Q: The target is coproporphyrinogen III oxidase from Bacillales: MALLHEFYLIPSSIDVQDFYRTTKNNDAIIDSVNIHDDMITYIYDSLNWIPSRNPALRGMPHGQGIHYHGITLFDEHSSRDLLRIFTAWRDLFSNSPDIFQLKGQFIINRDEHEILYFDRNEIVDQFETMISMSNYLADGNYYLYYCGI

The starting design is a 65-residue minibinder: SEKLSESEKKRFLKSFSLLASAYLIFESIPEKRDKAMAQFGFYDEEAFKLRYREVTDRFKEYFLN

Backbone model:
Amino acid sequence: MALLHEFYLIPSSIDVQDFYRTTKNNDAIIDSVNIHDDMITYIYDSLNWIPSRNPALRGMPHGQGIHYHGITLFDEHSSRDLLRIFTAWRDLFSNSPDIFQLKGQFIINRDEHEILYFDRNEIVDQFETMISMSNYLADGNYYLYYCGI
Amino acid sequence: SEKLSESEKKRFLKSFSLLASAYLIFESIPEKRDKAMAQFGFYDEEAFKLRYREVTDRFKEYFLN
């Protein structure tokens, strides 16, 4: 079982706590993608550059980045930065071999870095789905719902 | 279905530990419930309880099987 981050494109009319309570089994999901934790952590700093909202606070005030351990919403204010960042990563990884390695976290008790393995086409397809979903946000009628680990 | 890597286990345990600590506050200190939930993007108590159950079930699956 992989440790996955979940992204769902949903209408902004949906009550996001209702969406969670129905175990995300909801006909309102327009599109979705799961991205492995190894990839999310690799690109994590760039995600902090993206406007976001905390759905738990009144008025869902604007902030930056993701709640790695919880729920985050992206809306029309996020669309431009989501597109730019995920397009940049998609284009970068499109230059990789079919299977590529990235250097992960340093593991102190092994005195070495973890080596992360990815399938290029799988990563590119996931990022293209992120780009497609991000385009929907611009008109203000959708959220990109992120559920972390 | 493969086992989590050492790094995945470490990141999951950190997430679980944070949620478990917040859940203890949620259950024990009524005036801090909203703040404990909001750290994870929740305002609905039933949704937050479901989150805790779901993450606890994943812990059991990853570490106790």
């Amino acid at each position: 079982m992989a440790l996955l981050h979940e992204f769902y494109l949903i209408p902004s009319s949906i009550d996001v706590q209702d969406f969670y309570r129905t175990t995300k089994n909801n006909d309102a999901i327009i599109d979705s993608v799961n991205i492995h934790d190894d990839m999310i952590t690799y690109i994590y700093d760039s995600l902090n550059w993206i406007p976001s909202r905390n759905p738990a606070l009144r008025g869902m005030p604007h902030g930056q980045g993701i709640h790695y351990h919880g729920i985050t919403l992206f809306d029309e204010h996020s669309s431009r930065d989501l597109l730019r960042i995920f397009t940049a990563w998609r284009d970068l990884f499109s230059n990789s071999p079919d299977i590529f390695q990235l250097k992960g976290q340093f593991i102190i008790n092994r005195d070495e870095h973890e080596i992360l393995y990815f399938d290029r086409n799988e990563i590119v397809d996931q990022f293209e789905t992120m780009i497609s979903m991000s385009n929907y946000l611009a008109d203000g009628n959708y959220y990109l719902y992120y559920c972390g680990i | 279905s493969e086992k989590l890597s050492e790094s995945e286990k470490k990141r999951f345990l950190k997430s679980f530990s944070l949620l478990a600590s917040a859940y203890l506050i949620f259950e024990s200190i009524p005036e801090k419930r909203d703040k404990a939930m909001a750290q994870f993007g929740f305002y609905d108590e039933e949704a937050f309880k479901l989150r805790y159950r779901e993450v606890t079930d994943r812990f059991k699956e990853y570490f106790l099987n």

Where do they meet?

A: The binder's first helix lies against target Leu3, His36, His69 and the acidic pair Asp37 and Asp38. Its second helix and the following loop reach target Asn54, Ile71 and Gln17, while its third helix covers target Tyr20 and Arg21. All structures and binding outcomes here are computed predictions, not measurements.

Q: One variant combines R11I, E46D, A47P and E61S. Binder Arg11 forms salt bridges with target Asp37 and Asp38 and rests against Thr41; the other three only graze the target. What is the expected affinity change?

A: A large decrease, so the starting sequence remains the working design. The variant cannot be placed with confidence. Lost salt bridges or a proline disturbing the third helix could each be responsible.

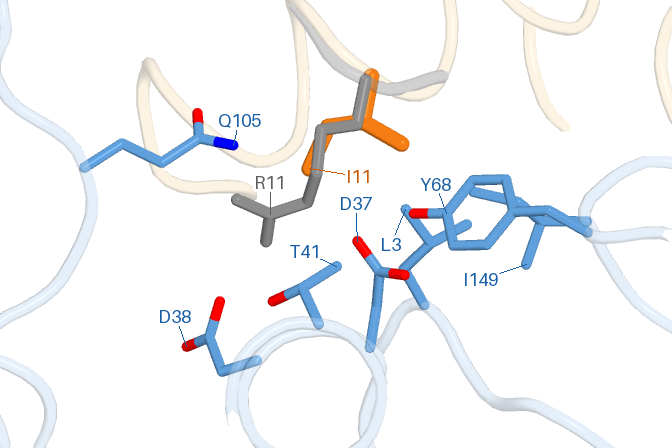
R11I is laid onto the earlier pose, with the old side chain gray, the new one orange and target residues, including Asp37, Asp38 and Thr41, blue. Dashes in these pictures mark polar contacts in a single prediction; the text goes by what most predictions agree on, which may be fewer bonds.

Q: Take F12L, I29D, D34P and Y43S. Binder Phe12 touches target Leu3, and binder Tyr43 hydrogen-bonds to target Asp15 and lies against Gln17 and Ala56. The other two make no lasting contact. How would you categorise this set?

A: Affinity-enhancing in the prediction, and all four enter the working design. Leu12 still meets target Leu3. Ser43 loses target Asp15 but keeps its other contacts and adds a backbone hydrogen bond to Gln17. Binder Ser7 gains one to target Glu114. A smaller residue may seat the loop better, though no single substitution can be credited.

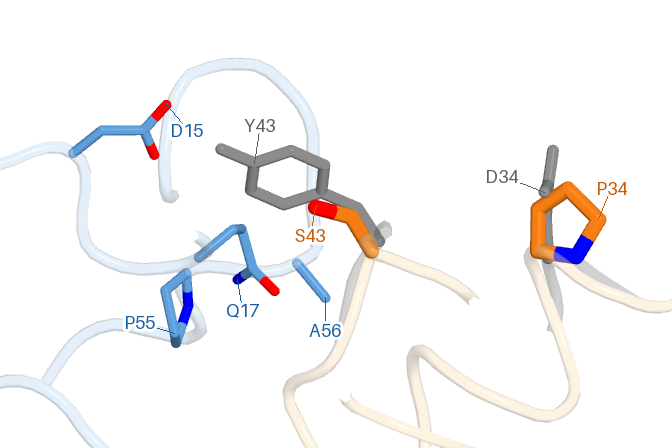
Y43S and D34P are shown with target Asp15, Gln17, Pro55 and Ala56.

Q: Binder Glu8 hydrogen-bonds to target His36 and the Leu3 backbone, but sits near the like-charged Asp38. What verdict would you give E8S?

A: Neutral; predicted binding is flat, and Glu8 stays. Ser8 bonds to target Asp37 and Asp38 instead. New bonds and reduced repulsion plausibly offset what is lost.

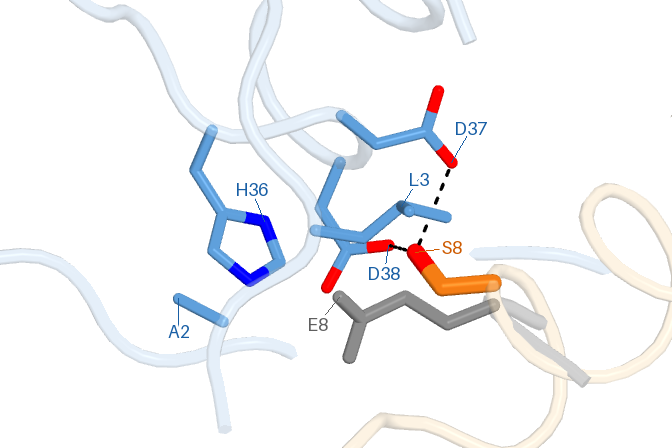
E8S is shown with target Leu3, His36, Asp37 and Asp38.

Q: Ser21, in the binder's first helix, has no consistent target contact. Could S21T weaken the interaction?

A: Unlikely; it is expected to stay similar, so Ser21 remains. Threonine finds no steady partner either, which probably leaves its extra methyl group with little to do.

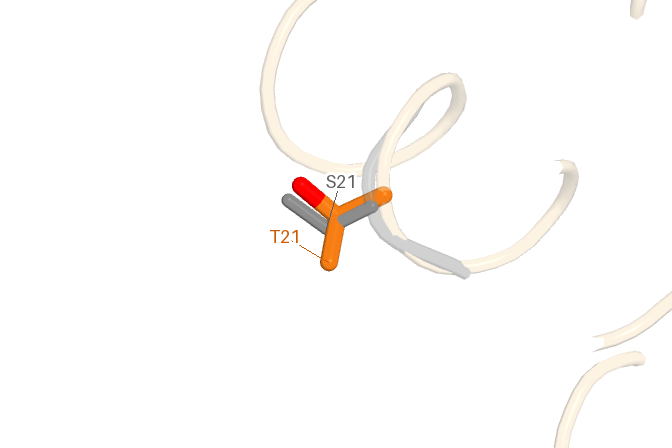
S21T is shown with no target residue near enough to draw.

Q: The binder's loop residue Ser43 touches target Gln17 and Ala56. If S43M were made, would binding suffer?

A: Yes, modelled binding suffers, and Ser43 stays. Methionine reaches target Ala56 and Leu57 but gives up the backbone bond to Gln17, while binder Ala38 loses its bond to target Asn54. The longer side chain may displace the loop.

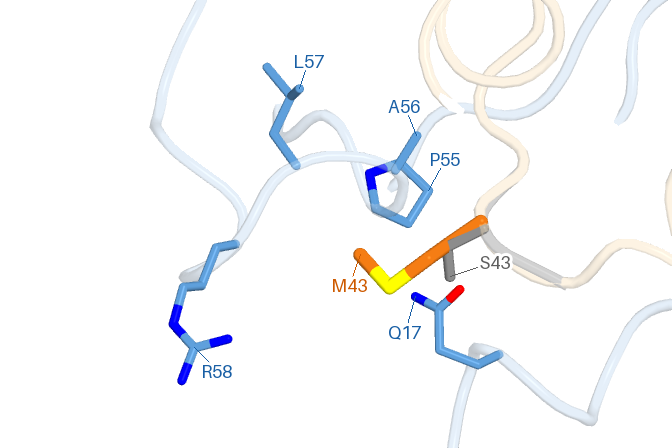
S43M is shown with target Gln17, Ala56 and Leu57.

Q: Binder Ser5, just before the first helix, brushes target Asp38 and Glu114. What's the verdict on S5N?

A: Neutral. Predicted binding is unchanged, and Ser5 is kept. Asn5 hydrogen-bonds to target Asp38 and leans on Glu114, but such polar contacts may only replace similar ones with water.

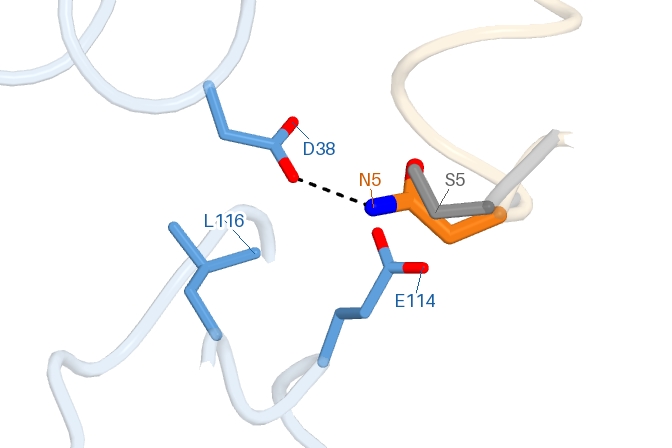
S5N is shown with target Asp38, Glu114 and Leu116.

Q: Now S5E, E6K, L18E and F40Y. Beside the lightly engaged Ser5, binder Glu6 meets target Ile107 and Glu114. Binder Leu18 and Phe40 lie against target His69, and Phe40 shares a backbone bond with target Ile71. What affinity change is expected?

A: A large decrease, so none is kept. Glu5 has no stable contact, Lys6 only skims target Asn109, and binder Leu4, Ser7 and Glu8 each lose an interaction. Glu18 and Tyr40 keep their predecessors' partners, with Tyr40 adding target Gly70. A loosened N-terminal segment or a charge replacing hydrophobic Leu18 could explain the loss.

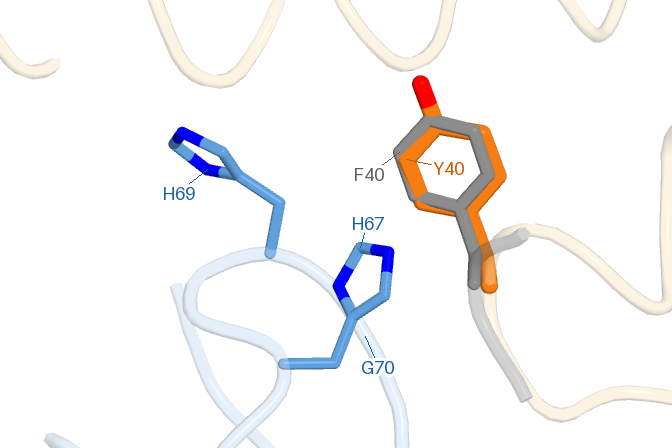
F40Y is shown with target His67, His69 and Gly70.

Q: Consider A38V, E46I, A47Q and E61Q. Binder Ala38 bonds through its backbone to target Asn54, and binder Ala47 touches target Tyr20. The two glutamates scarcely reach target Arg21 and Met1. Which category fits?

A: Affinity-reducing, as modelled, so the working design stands. Val38 keeps its bond and adds target Ala56 and Leu57. Gln47 trades target Tyr20 for Gln17, Asp18 and Arg21, while the other two stay peripheral. Leaving Tyr20 may matter, but the contacts don't clearly explain the decline.

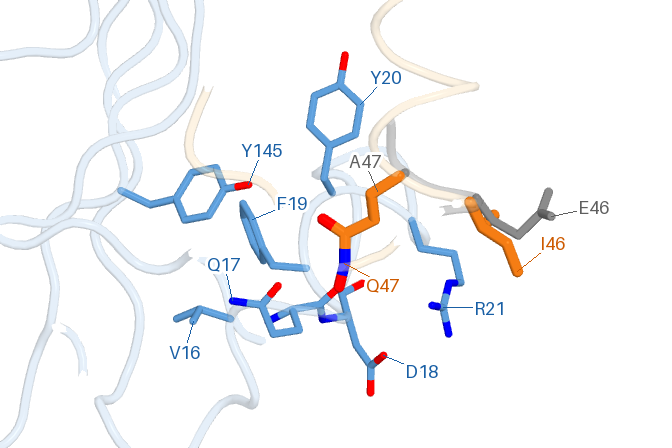
A47Q and E46I are shown with target Gln17, Asp18, Tyr20 and Arg21.

Q: Binder Phe40 sits against target His69, and binder Phe42 against target Tyr20 and Ile71. Binder Glu46 grazes target Arg21, and binder Arg58 touches target Leu3. What verdict would you give F40R, F42R, E46Y and R58Q?

A: Very unfavourable; predicted binding falls sharply, and the variant is dropped. No reliable binding arrangement emerges. Putting charges where two aromatic rings fit against the target is a likely cause, though neither substitution is isolated.

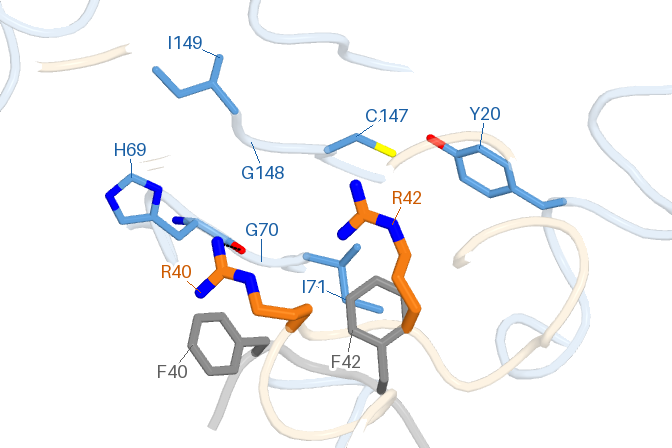
F40R and F42R are shown with target Tyr20, His69 and Ile71.

Q: Binder Arg11 pairs with target Asp37 and Asp38, and binder Ser15 bonds to target His69 and Ile149. Binder Phe42 and Ala47 both touch target Tyr20. Could R11W, S15T, F42W and A47V weaken the interaction?

A: Yes, they are predicted to weaken it greatly, and none is adopted. Trp11 turns to target Met1, Leu3 and Ile149, while Thr15 touches target His69 without either hydrogen bond. Trp42 and Val47 still reach target Tyr20. The missing polar interactions on the first helix look the likeliest cause.

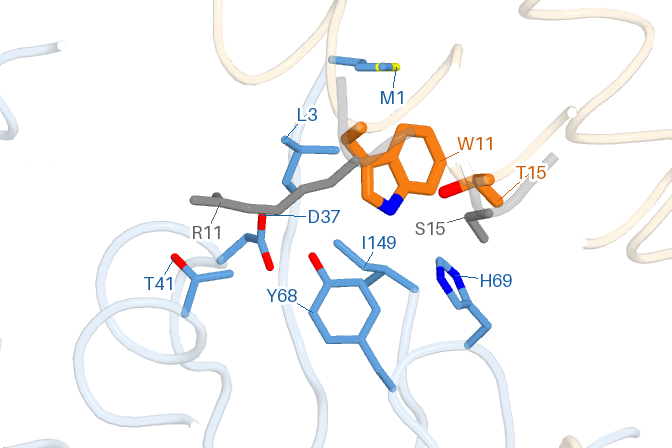
R11W and S15T are shown with target Leu3, Asp37, His69 and Ile149.

Q: Leu4, near the binder's N-terminus, nestles against target Ala2 and Leu3. Would binding suffer with L4S?

A: Yes, in the prediction it would, so Leu4 stays. Serine holds no steady contact, and binder Ser7, Glu8 and Ser15 each lose a hydrogen bond. Leucine's hydrophobic contact seems to help position the first helix.

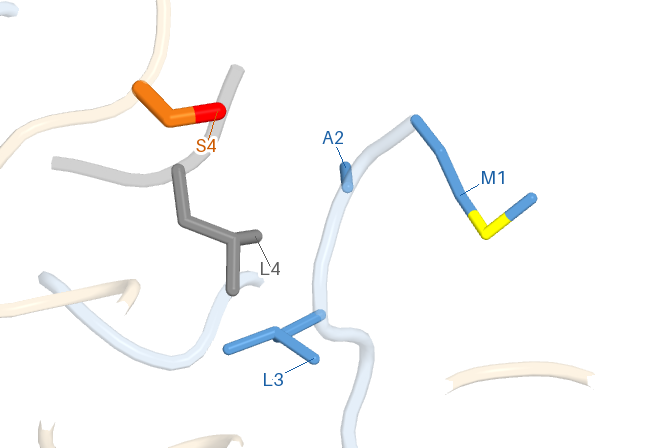
L4S is shown with target Met1, Ala2 and Leu3.

Q: Binder Asp44, in the loop before the third helix, makes a backbone bond to target Gln17 and a salt bridge with Arg21. What's the verdict on D44P?

A: Neutral, with computed binding about unchanged; Asp44 remains. Proline loses both interactions but rests on target Gln17. Gains elsewhere, including binder Leu50 against target Arg21, may compensate.

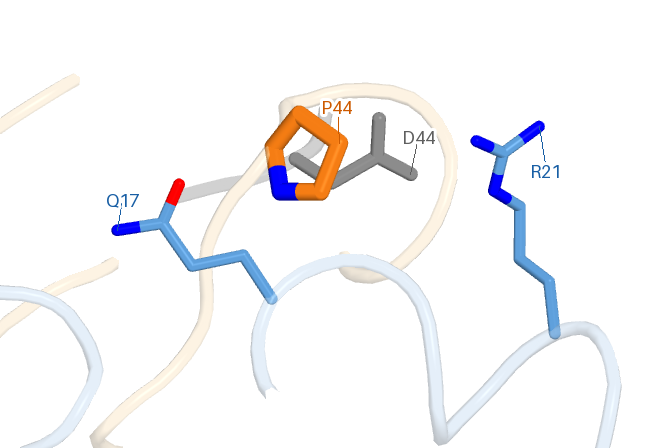
D44P is shown with target Gln17 and Arg21.

Q: Back to binder Arg11, which engages target Asp37, Asp38 and Thr41. What is the expected affinity change for R11W alone?

A: A large decrease, so Arg11 is retained. Tryptophan lies against target Leu3, Tyr68 and Ile149, the salt bridges vanish, and binder Leu4, Ser7 and Glu8 lose contacts. Hydrophobic bulk apparently cannot replace a positive charge at this acidic patch. That also fits the earlier combinations containing Ile11 or Trp11.

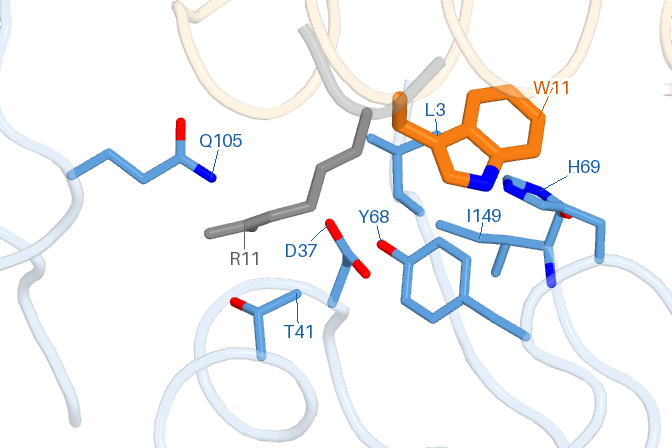
R11W is shown with target Leu3, Asp37, Thr41, Tyr68 and Ile149.

Q: The binder's loop residue Gly41 lightly touches target Gln17, Asn54, Pro55, Ala56 and Ile71. How would you categorise G41F?

A: Affinity-reducing by prediction, so glycine stays. The ring contacts target Asn54, Pro55, His67 and Ile71, but binder Ala38 loses its bond to Asn54. The turn may depend on glycine's small size or backbone freedom.

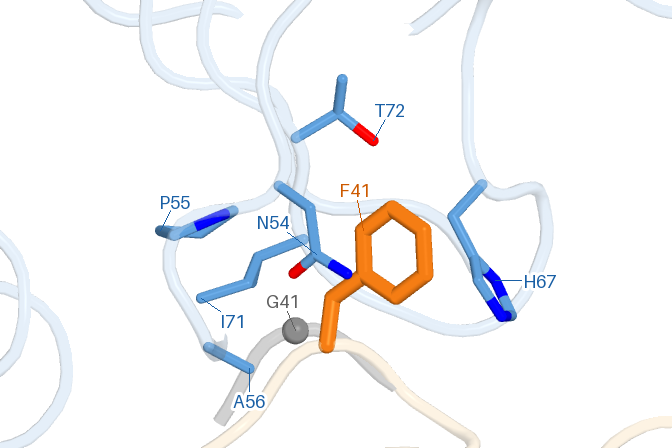
G41F is shown with target Asn54, Pro55, His67 and Ile71.

Q: Ser7, early in the binder's first helix, hydrogen-bonds to target Glu114 through both side chain and backbone. What verdict would you give S7G?

A: Favourable; predicted binding goes up, and Gly7 joins the working design. Its backbone bond survives. Binder Glu6 now settles against target Glu114, binder Arg11 reaches target Tyr68, and binder Glu2 gains a backbone bond with target Met1. Removing the side chain may allow a closer fit worth more than the lost bond.

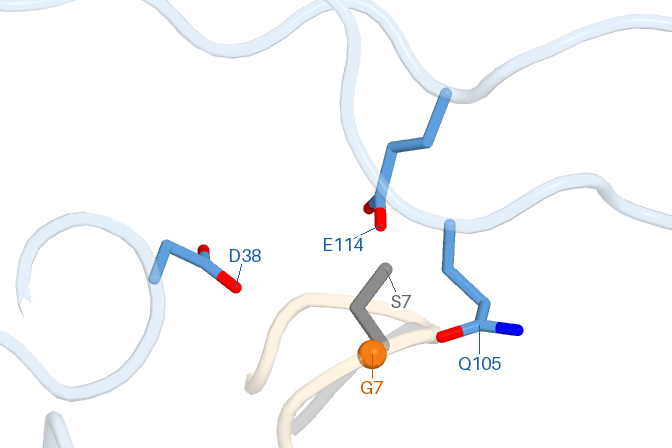
S7G is shown with target Asp38, Gln105 and Glu114.

Q: Take E8S, F40L, F42Y and E54V. Binder Glu8 bonds to target Leu3 and His36, the phenylalanines cover target His69, Ile71 and Tyr20, and binder Glu54 hydrogen-bonds to that tyrosine. Could these weaken the interaction?

A: Yes, a severe weakening is predicted, so the working design is unchanged. Ser8 again bonds to target Asp37 and Asp38, and Leu40 keeps the old contacts. Tyr42 retains only target Ile71, and Val54 disengages. Since E8S alone is neutral in the earlier design, the reduced hold on target Tyr20 is a plausible cause.

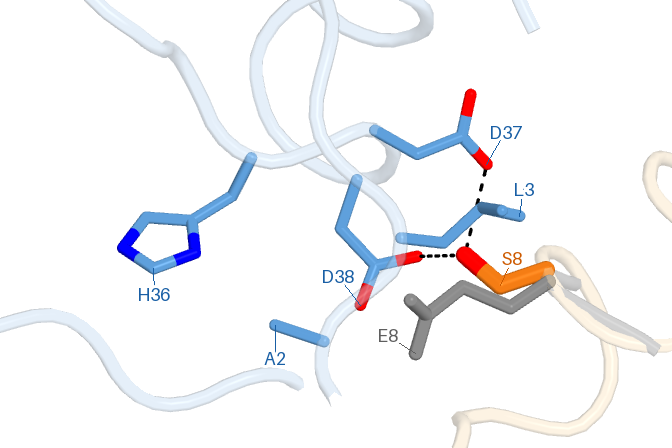
E8S is shown with target Ala2, Leu3, His36, Asp37 and Asp38.

Q: Which design comes out best overall?

A: The one carrying S7G, F12L, I29D, D34P and Y43S: SEKLSEGEKKRLLKSFSLLASAYLIFESDPEKRPKAMAQFGFSDEEAFKLRYREVTDRFKEYFLN

It is predicted to bind far better than the start, with a confidently modelled interface.

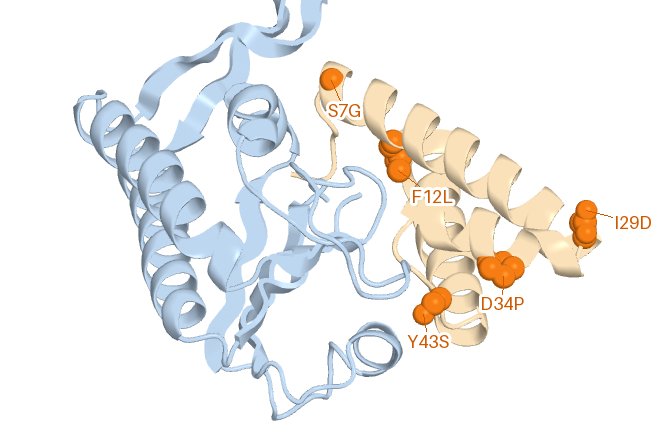
The final complex shows the target in pale blue and the binder in pale orange, with side chains that differ from the start as orange spheres.

Q: What does this target want from a binder?

A: The predictions favour arginine at binder position 11, facing target Asp37 and Asp38, and a hydrophobic Leu4 against target Ala2 and Leu3. They also favour small residues at binder positions 7, 41 and 43: glycine, glycine and serine.

Less directly, since the evidence comes from combined substitutions, they support binder Ser15, Leu18 and Phe40 around target His69, and binder Phe42, Ala47 and Glu54 around target Tyr20. Binder positions 5, 8, 21 and 44 each tolerate a single substitution without gain.

The predictions argue against removing Arg11's charge, charging the hydrophobic contacts or crowding the loop after the second helix. A bulkier side chain can add contacts and still lower predicted affinity, probably by disturbing hydrogen bonds already in place.